# Editing a minibinder against Cas2

The target is the bacterial CRISPR-associated endoribonuclease Cas2, which works with Cas1 to add new spacers to CRISPR arrays. The site considered here is a stretch of β-strands and the loops around them.

Target sequence: MLYIVSYDIPDTPRRTRLSELLKDFGRRVHYSVFECLLADGELDEMLGRIADVVDGGEDSVRVYGVCASCERRLVIIGRGDRTVDEKHYIL

Starting minibinder, 91 residues: GPPVLSMEEMHAVFLYLLDRFPEYLDEDLDDIDEEALLRAIEEYLRRRGISRRVYYRSLRRHGFGNDPLLFFIVFLVAYRRFGPDGRWWWQ

Predicted starting complex, target first:
Amino acid sequence: MLYIVSYDIPDTPRRTRLSELLKDFGRRVHYSVFECLLADGELDEMLGRIADVVDGGEDSVRVYGVCASCERRLVIIGRGDRTVDEKHYIL
Amino acid sequence: GPPVLSMEEMHAVFLYLLDRFPEYLDEDLDDIDEEALLRAIEEYLRRRGISRRVYYRSLRRHGFGNDPLLFFIVFLVAYRRFGPDGRWWWQ
Repeated sequence: MLYIVSYDIPDTPRRTRLSELLKDFGRRVHYSVFECLLADGELDEMLGRIADVVDGGEDSVRVYGVCASCERRLVIIGRGDRTVDEKHYIL
Repeated sequence: GPPVLSMEEMHAVFLYLLDRFPEYLDEDLDDIDEEALLRAIEEYLRRRGISRRVYYRSLRRHGFGNDPLLFFIVFLVAYRRFGPDGRWWWQ
């Protein structure tokens, strides 16, 4: 399944750590954006490794599940827009 | 609540942008001219009578924060993968 990962991490060491771990799951397509084609079970592994790096107080990571005919999935790790009902928040 | 664009209407914004900037189907996404993209979005909104406020609220509702560039990249990556024949998302 295709996942798009966008991150906003002010701290340069943490941002570098995140970008390096994301290379295990996909490739960068834009500044702070990765494209990850994941097999079953790899999403949970990736989310766990992201959560280990992220500072919940100042970082955010958005993970978009994309497919041709399935329900859109959005996972936010760290800070998110708390006025939106359709998001999963992992802090 | 306040009016927002549906995801189908957001997809229409994306298709307008893709028609305006077809080179991004094949180019490095780091080369996207964000100012030109924003101007094209403003033009679309004006032609359709959609306020900037409604568009930015819609970005937040659909998980893109206040970030039109992120919106465009997510739709573009999905389009590159699935082409025009599939749905990228569901409400």

All complexes described here are computer models, and every binding outcome is predicted from them rather than measured.

At the start, the binder's fifth helix lies across the strands, meeting target Leu2, Ile4, Ser6 and Tyr64. One binder loop reaches target residues 28 to 31, and the binder's tail follows target residues 66 to 72. Each design is made from, and compared with, the best sequence so far, called the parent sequence. Edits always refer to binder residues.

## The fifth helix and the target strands

Leu29→Val/Leu70→Lys ranks far lower than the parent sequence. In the parent, binder Leu29 sits in a loop, resting against target Val29 and making a backbone hydrogen bond to target His30, while binder Leu70 in the fifth helix covers target Ser6. The edited binder has no reliable placement. A shorter loop side chain or a new charge against the strands could each disturb the fit, and this pair cannot separate them.

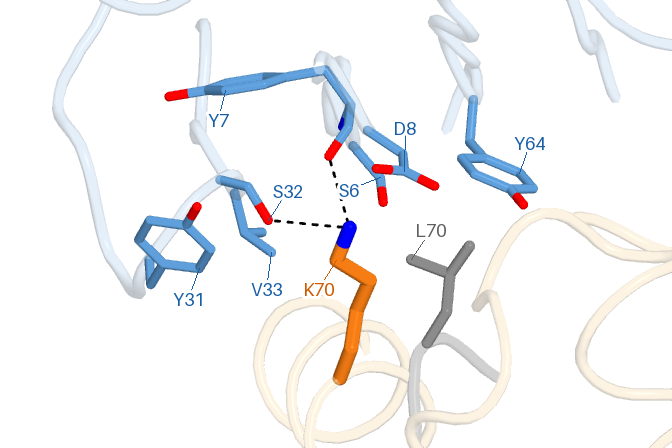
Binder Leu70→Lys near target Ser6, Val33 and Tyr64, with the old side chain in gray, the new one in orange and target residues in blue. Here and below, any dashes link polar atoms that lie close in one sampled model; the text follows the consensus of the predictions, so the two can differ.

With Leu29→Ala/Val74→Asn, predicted binding is weaker. Binder Val74, on the fifth helix, normally nestles against target Ile4 and Tyr64. Asparagine brings a polar amide to that greasy patch, and alanine removes most of the loop leucine. Lost hydrophobic contact is a plausible cause, though the modeled pose is too uncertain to show it.

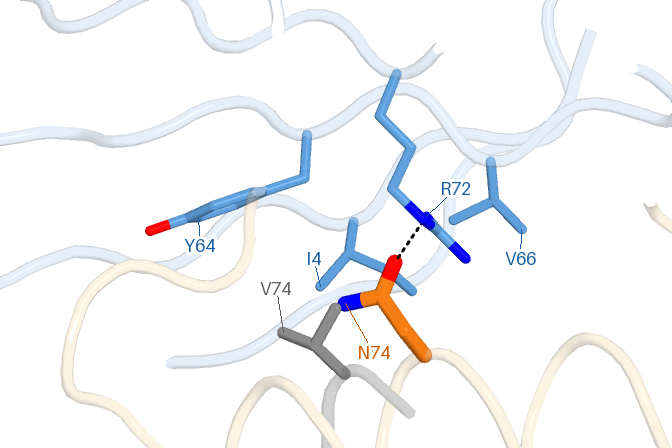
Binder Val74→Asn with target Ile4, Tyr64, Val66 and Arg72.

Leu70→Ile/Val77→Leu is predicted to be neutral. Binder Ile70 keeps the contact with target Ser6 and adds target Tyr64. Further along the helix, Leu77 holds on to target Ile4 but gives up target Glu35, and in the tail binder Trp90 gains contact with target Arg72. These conservative swaps seem to rearrange the packing without improving it.

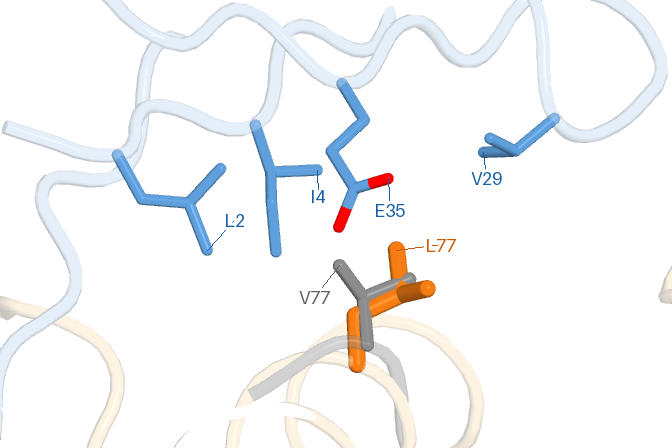
Binder Val77→Leu among target Leu2, Ile4, Val29 and Glu35.

Met7→Gln/Leu70→Arg ranks about level with the parent sequence. Binder Met7, in the first helix, leans on target Arg72, whereas glutamine finds no lasting partner. Binder Arg70 hydrogen-bonds to target Ser6 but also lies against target Arg62, bringing like charges together. The pose shifts, and binder His62 loses its backbone hydrogen bond to target Arg72. Gains and losses may cancel.

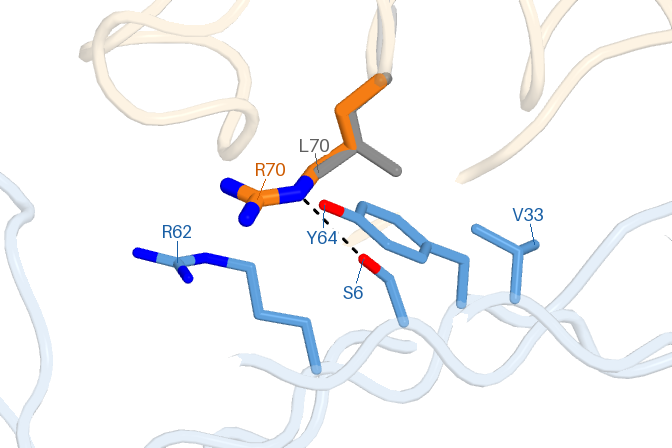
Binder Leu70→Arg beside target Ser6, Val33, Arg62 and Tyr64.

## Where the fourth and fifth helices meet

Arg60→Asp/His62→Phe, both in the fourth helix, leaves predicted binding about the same. Binder Arg60 lies against target Asp81, so aspartate sets one negative charge near another. Binder Phe62 only grazes target Arg72, where histidine makes a backbone hydrogen bond. Both changes look unfavorable, so the outcome suggests that these contacts contribute little.

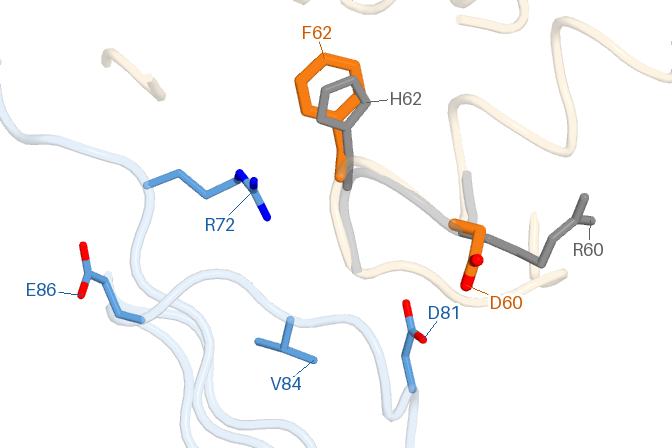
Binder Arg60→Asp/His62→Phe with target Arg72, Asp81, Val84 and Glu86.

Leu69→Glu/Leu70→Gln is expected to hurt. In the parent's fifth helix, Leu69 just brushes target His30 and Leu70 meets target Ser6. The design gives no dependable pose. Making both neighbors polar may strip too much nonpolar surface from this turn of the helix.

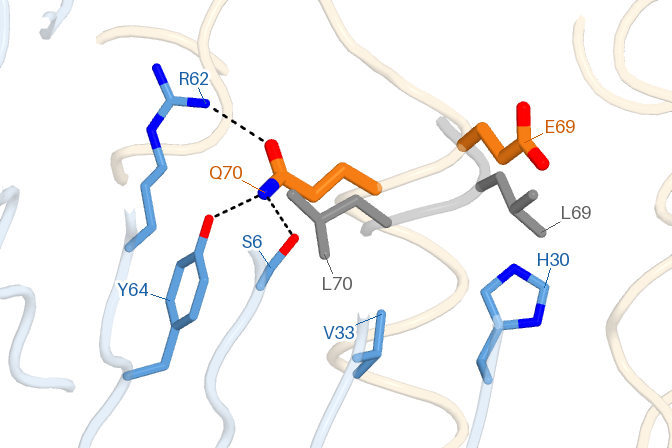
Binder Leu69→Glu/Leu70→Gln near target Ser6, His30, Val33, Arg62 and Tyr64.

For Phe64→Tyr/Asp85→Glu, predicted binding is much stronger, and this design becomes the parent sequence. Binder residue 64, in the loop between the helices, lies against target Tyr64 with either ring, tyrosine simply adding a hydroxyl. Binder residue 85, in the tail, has no persistent target contact before or after.

Elsewhere, binder Phe82 now reaches target Leu2, and binder Trp88 forms a hydrogen bond, backbone to backbone, with target Ala68. The end of the binder may be seated better, but the edited residues' own contacts do not explain the gain, and neither edit can take the credit alone.

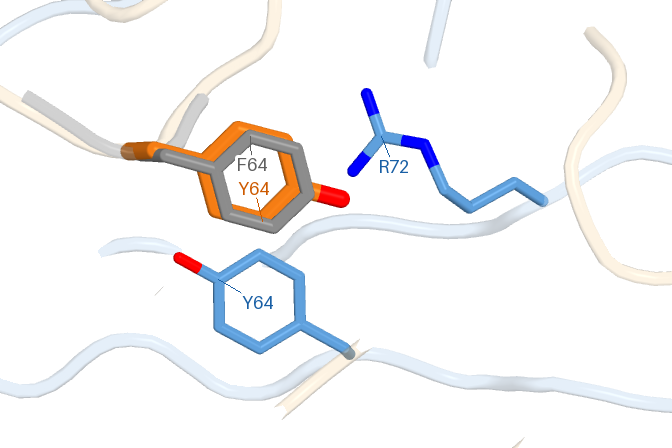
Binder Phe64→Tyr beside target Tyr64 and Arg72.

## The loop at target His30 and the contacts around target Arg72

Asp30→Glu/Leu69→Lys ranks lower than the new parent sequence. In that parent, binder loop residue Asp30 forms a salt bridge with target Arg28 and hydrogen-bonds to target His30 and the backbone of target Tyr31. Glutamate keeps the salt bridge and touches His30 but loses the hydrogen bonds, perhaps because it is a carbon too long. Binder Lys69 skims target His30 as leucine does, though its charge could also carry a cost.

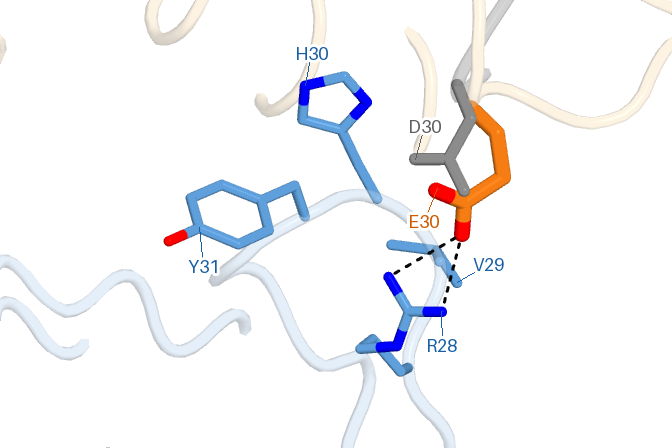
Binder Asp30→Glu with target Arg28, Val29, His30 and Tyr31.

Arg60→Asp/Gln91→Ser is expected neither to help nor to hurt. Binder Arg60 has no stable target partner in this parent, and aspartate finds none either. The binder's terminal Gln91 rests on target Arg72, while the shorter serine only brushes target Glu71 and Arg72. Neither original side chain appears essential.

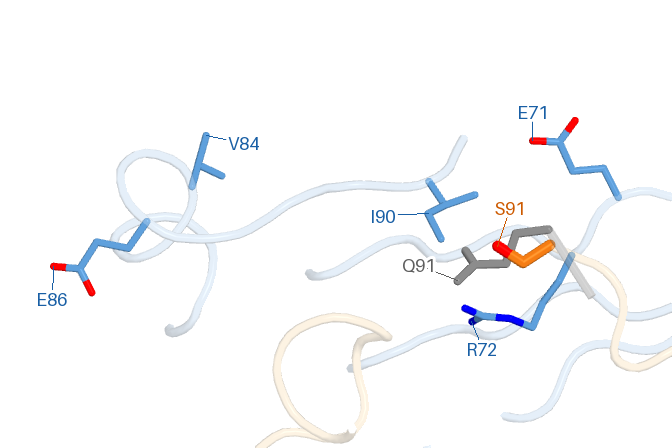
Binder Gln91→Ser near target Glu71, Arg72, Val84 and Glu86.

Asp30→Ser/Val77→Asp is predicted to be strongly deleterious. No trustworthy pose emerges, so the explanation rests on chemistry. Serine cannot reproduce the salt bridge from binder Asp30 to target Arg28. Aspartate at binder position 77 would put a charge against hydrophobic target Ile4 and next to the negative target Glu35, both of which valine contacts. Either edit could be costly.

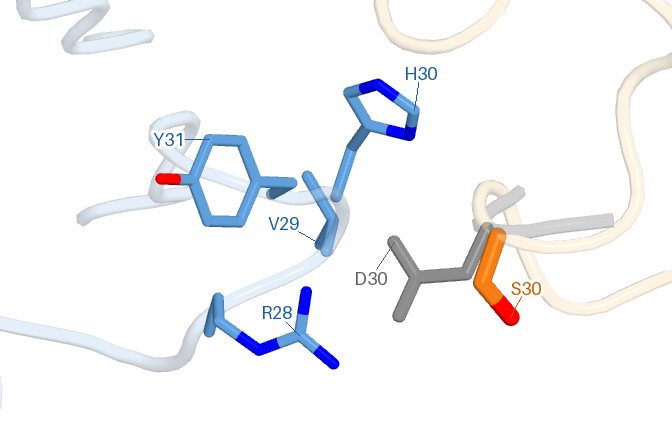
Binder Asp30→Ser, overlaid on the parent's pose, with target Arg28, Val29, His30 and Tyr31.

Predicted binding is much weaker with Leu29→Asn/His62→Phe. Binder Phe62 retains the backbone hydrogen bond to target Arg72, but Asn29 loses leucine's hold on target Val29 and His30. Its unedited neighbor Asp30 also loses the salt bridge to target Arg28 and the hydrogen bond to target Tyr31, and binder Arg81 leaves target Leu37. A new salt bridge from binder Glu27 to target Arg27 apparently fails to compensate. Because His62→Phe appears earlier in a neutral design, suspicion falls on position 29.

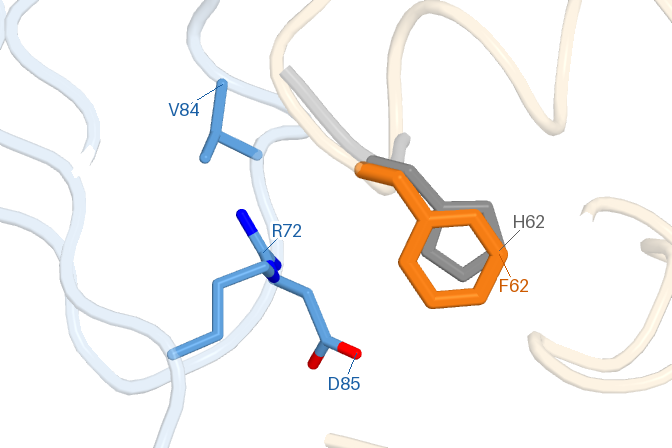
Binder His62→Phe beside target Arg72, Val84 and Asp85.

## The patch at target Tyr64 and the binder's tail

Tyr64→His/Val74→Trp ranks far lower than the parent sequence. Binder Tyr64 and Val74 both press against target Tyr64, and the valine also meets target Ile4. The edited binder cannot be placed with confidence. Tryptophan may be too bulky for the space that valine fills, and histidine offers a smaller, more polar ring than tyrosine.

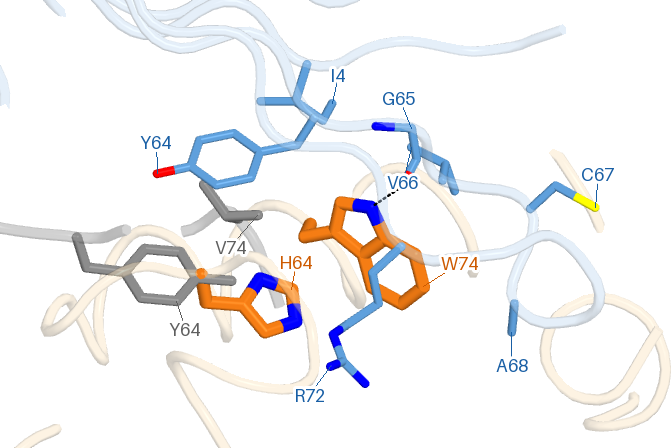
Binder Tyr64→His/Val74→Trp with target Ile4, Tyr64, Val66 and Arg72.

Leu70→Ala/Gln91→Asn is expected to hurt badly. Both edits shorten binder side chains, one facing target Ser6 and the other target Arg72, and the resulting pose is unreliable. Serine at position 91 has appeared in a neutral design, as have isoleucine and arginine at position 70. One reading is therefore that position 70 needs more bulk than alanine supplies.

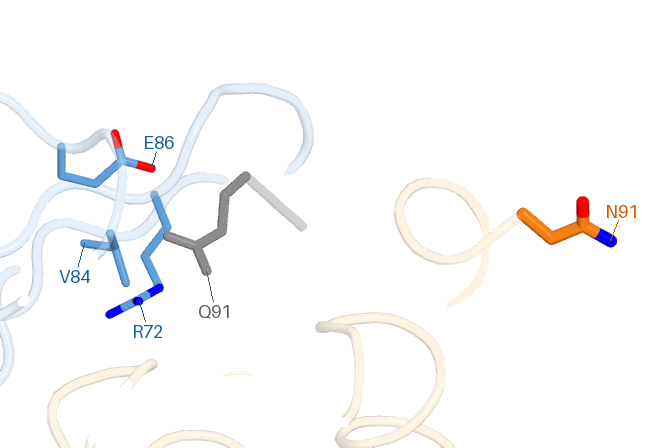
Binder Gln91→Asn, overlaid on the parent's pose, with target Arg72, Val84 and Glu86.

Leu29→Asn/Gln91→Ser gives far weaker predicted binding. Binder Ser91 makes only glancing contact with target Arg72, much as in the neutral Arg60→Asp/Gln91→Ser design. Binder Asn29 again disengages, and Asp30 again loses its bonds to target Arg28 and Tyr31. The same loss alongside different partner edits suggests that Leu29, by resting on target Val29, holds the loop where Asp30 can reach its partners.

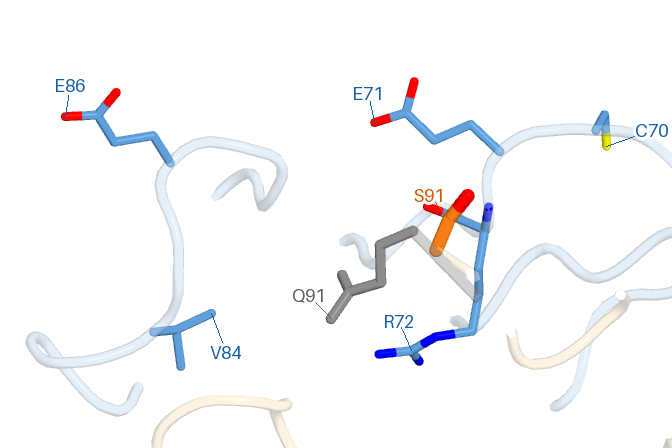
Binder Gln91→Ser among target Cys70, Glu71, Arg72, Val84 and Glu86.

## The two ends of the fifth helix

The design Leu69→Tyr/Leu70→Ile ranks much lower. Binder Tyr69 lies against target His30 and hydrogen-bonds to it, where leucine hardly reaches. Binder Ile70, however, trades leucine's firm contact with target Ser6 for faint ones with target Ser6, Val33 and Tyr64. Isoleucine packs adequately in an earlier, neutral design, so the tyrosine or the changed parent may alter how the helix sits. An added hydrogen bond does not guarantee a better interface.

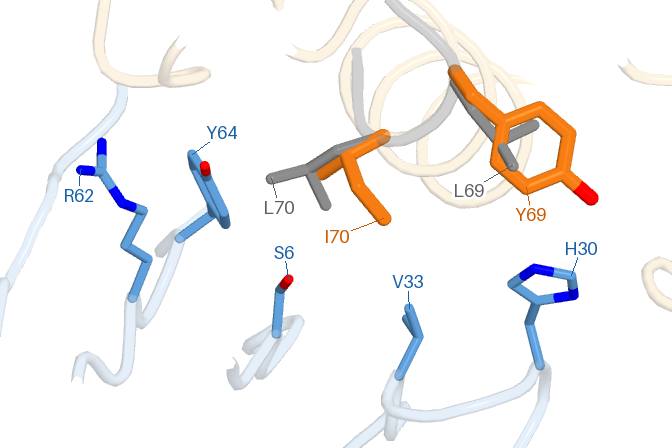
Binder Leu69→Tyr/Leu70→Ile with target Ser6, His30, Val33, Arg62 and Tyr64.

Arg60→Gln/Arg81→His is predicted to be beneficial, and both edits are kept. Binder His81 preserves arginine's packing against target Leu2 and Leu37 and adds a hydrogen bond to target Glu35, which binder Val77 no longer contacts. A compact ring with polar nitrogens plausibly suits this border between leucines and an acid. In the fourth helix, Gln60 lightly touches target Asp81, Thr83 and Val84, where the parent's arginine has no settled contact, so it may contribute too.

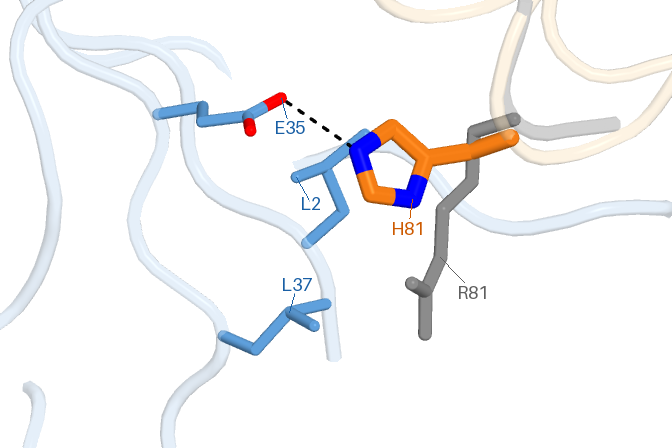
Binder Arg81→His beside target Leu2, Glu35 and Leu37.

## The whole interface

The best design overall carries Arg60→Gln/Phe64→Tyr/Arg81→His/Asp85→Glu. It ranks far higher than the starting sequence, and its interface is predicted with confidence.

Final sequence: GPPVLSMEEMHAVFLYLLDRFPEYLDEDLDDIDEEALLRAIEEYLRRRGISRRVYYRSLQRHGYGNDPLLFFIVFLVAYRHFGPEGRWWWQ

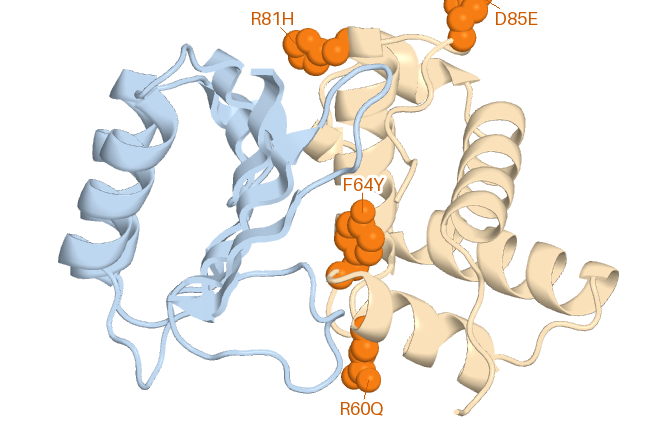
The final complex, with Cas2 in pale blue, the binder in pale orange and side chains that differ from the start as orange spheres.

The predictions favor a largely hydrophobic helix face across the Cas2 strands. Modest nonpolar side chains at binder positions 74 and 77 cover target Ile4, an aromatic ring at binder position 64 meets target Tyr64, and binder Phe82 spans target Leu2 and residues 66 to 68. Leucine suits binder position 70, over target Ser6, although isoleucine and arginine are tolerated in some combinations. Backbone hydrogen bonds from binder residues 61 to 63 and from the tail border this core.

At the edges, the models favor binder Leu29 against target Val29, with the short acid Asp30 facing target Arg28, and binder His81 within reach of target Glu35. The gains come as pairs, binder Tyr64 with Glu85 and Gln60 with His81, so each pair is best kept together. Binder positions 7, 60, 62 and 91 appear more forgiving.

The clearest thing to avoid is a smaller or polar residue at binder position 29. With less certainty, since the edits are paired, the predictions also disfavor replacing binder Asp30 or Leu69, shrinking position 70 to alanine, placing a polar or very large side chain at 74, and putting an acid at 77.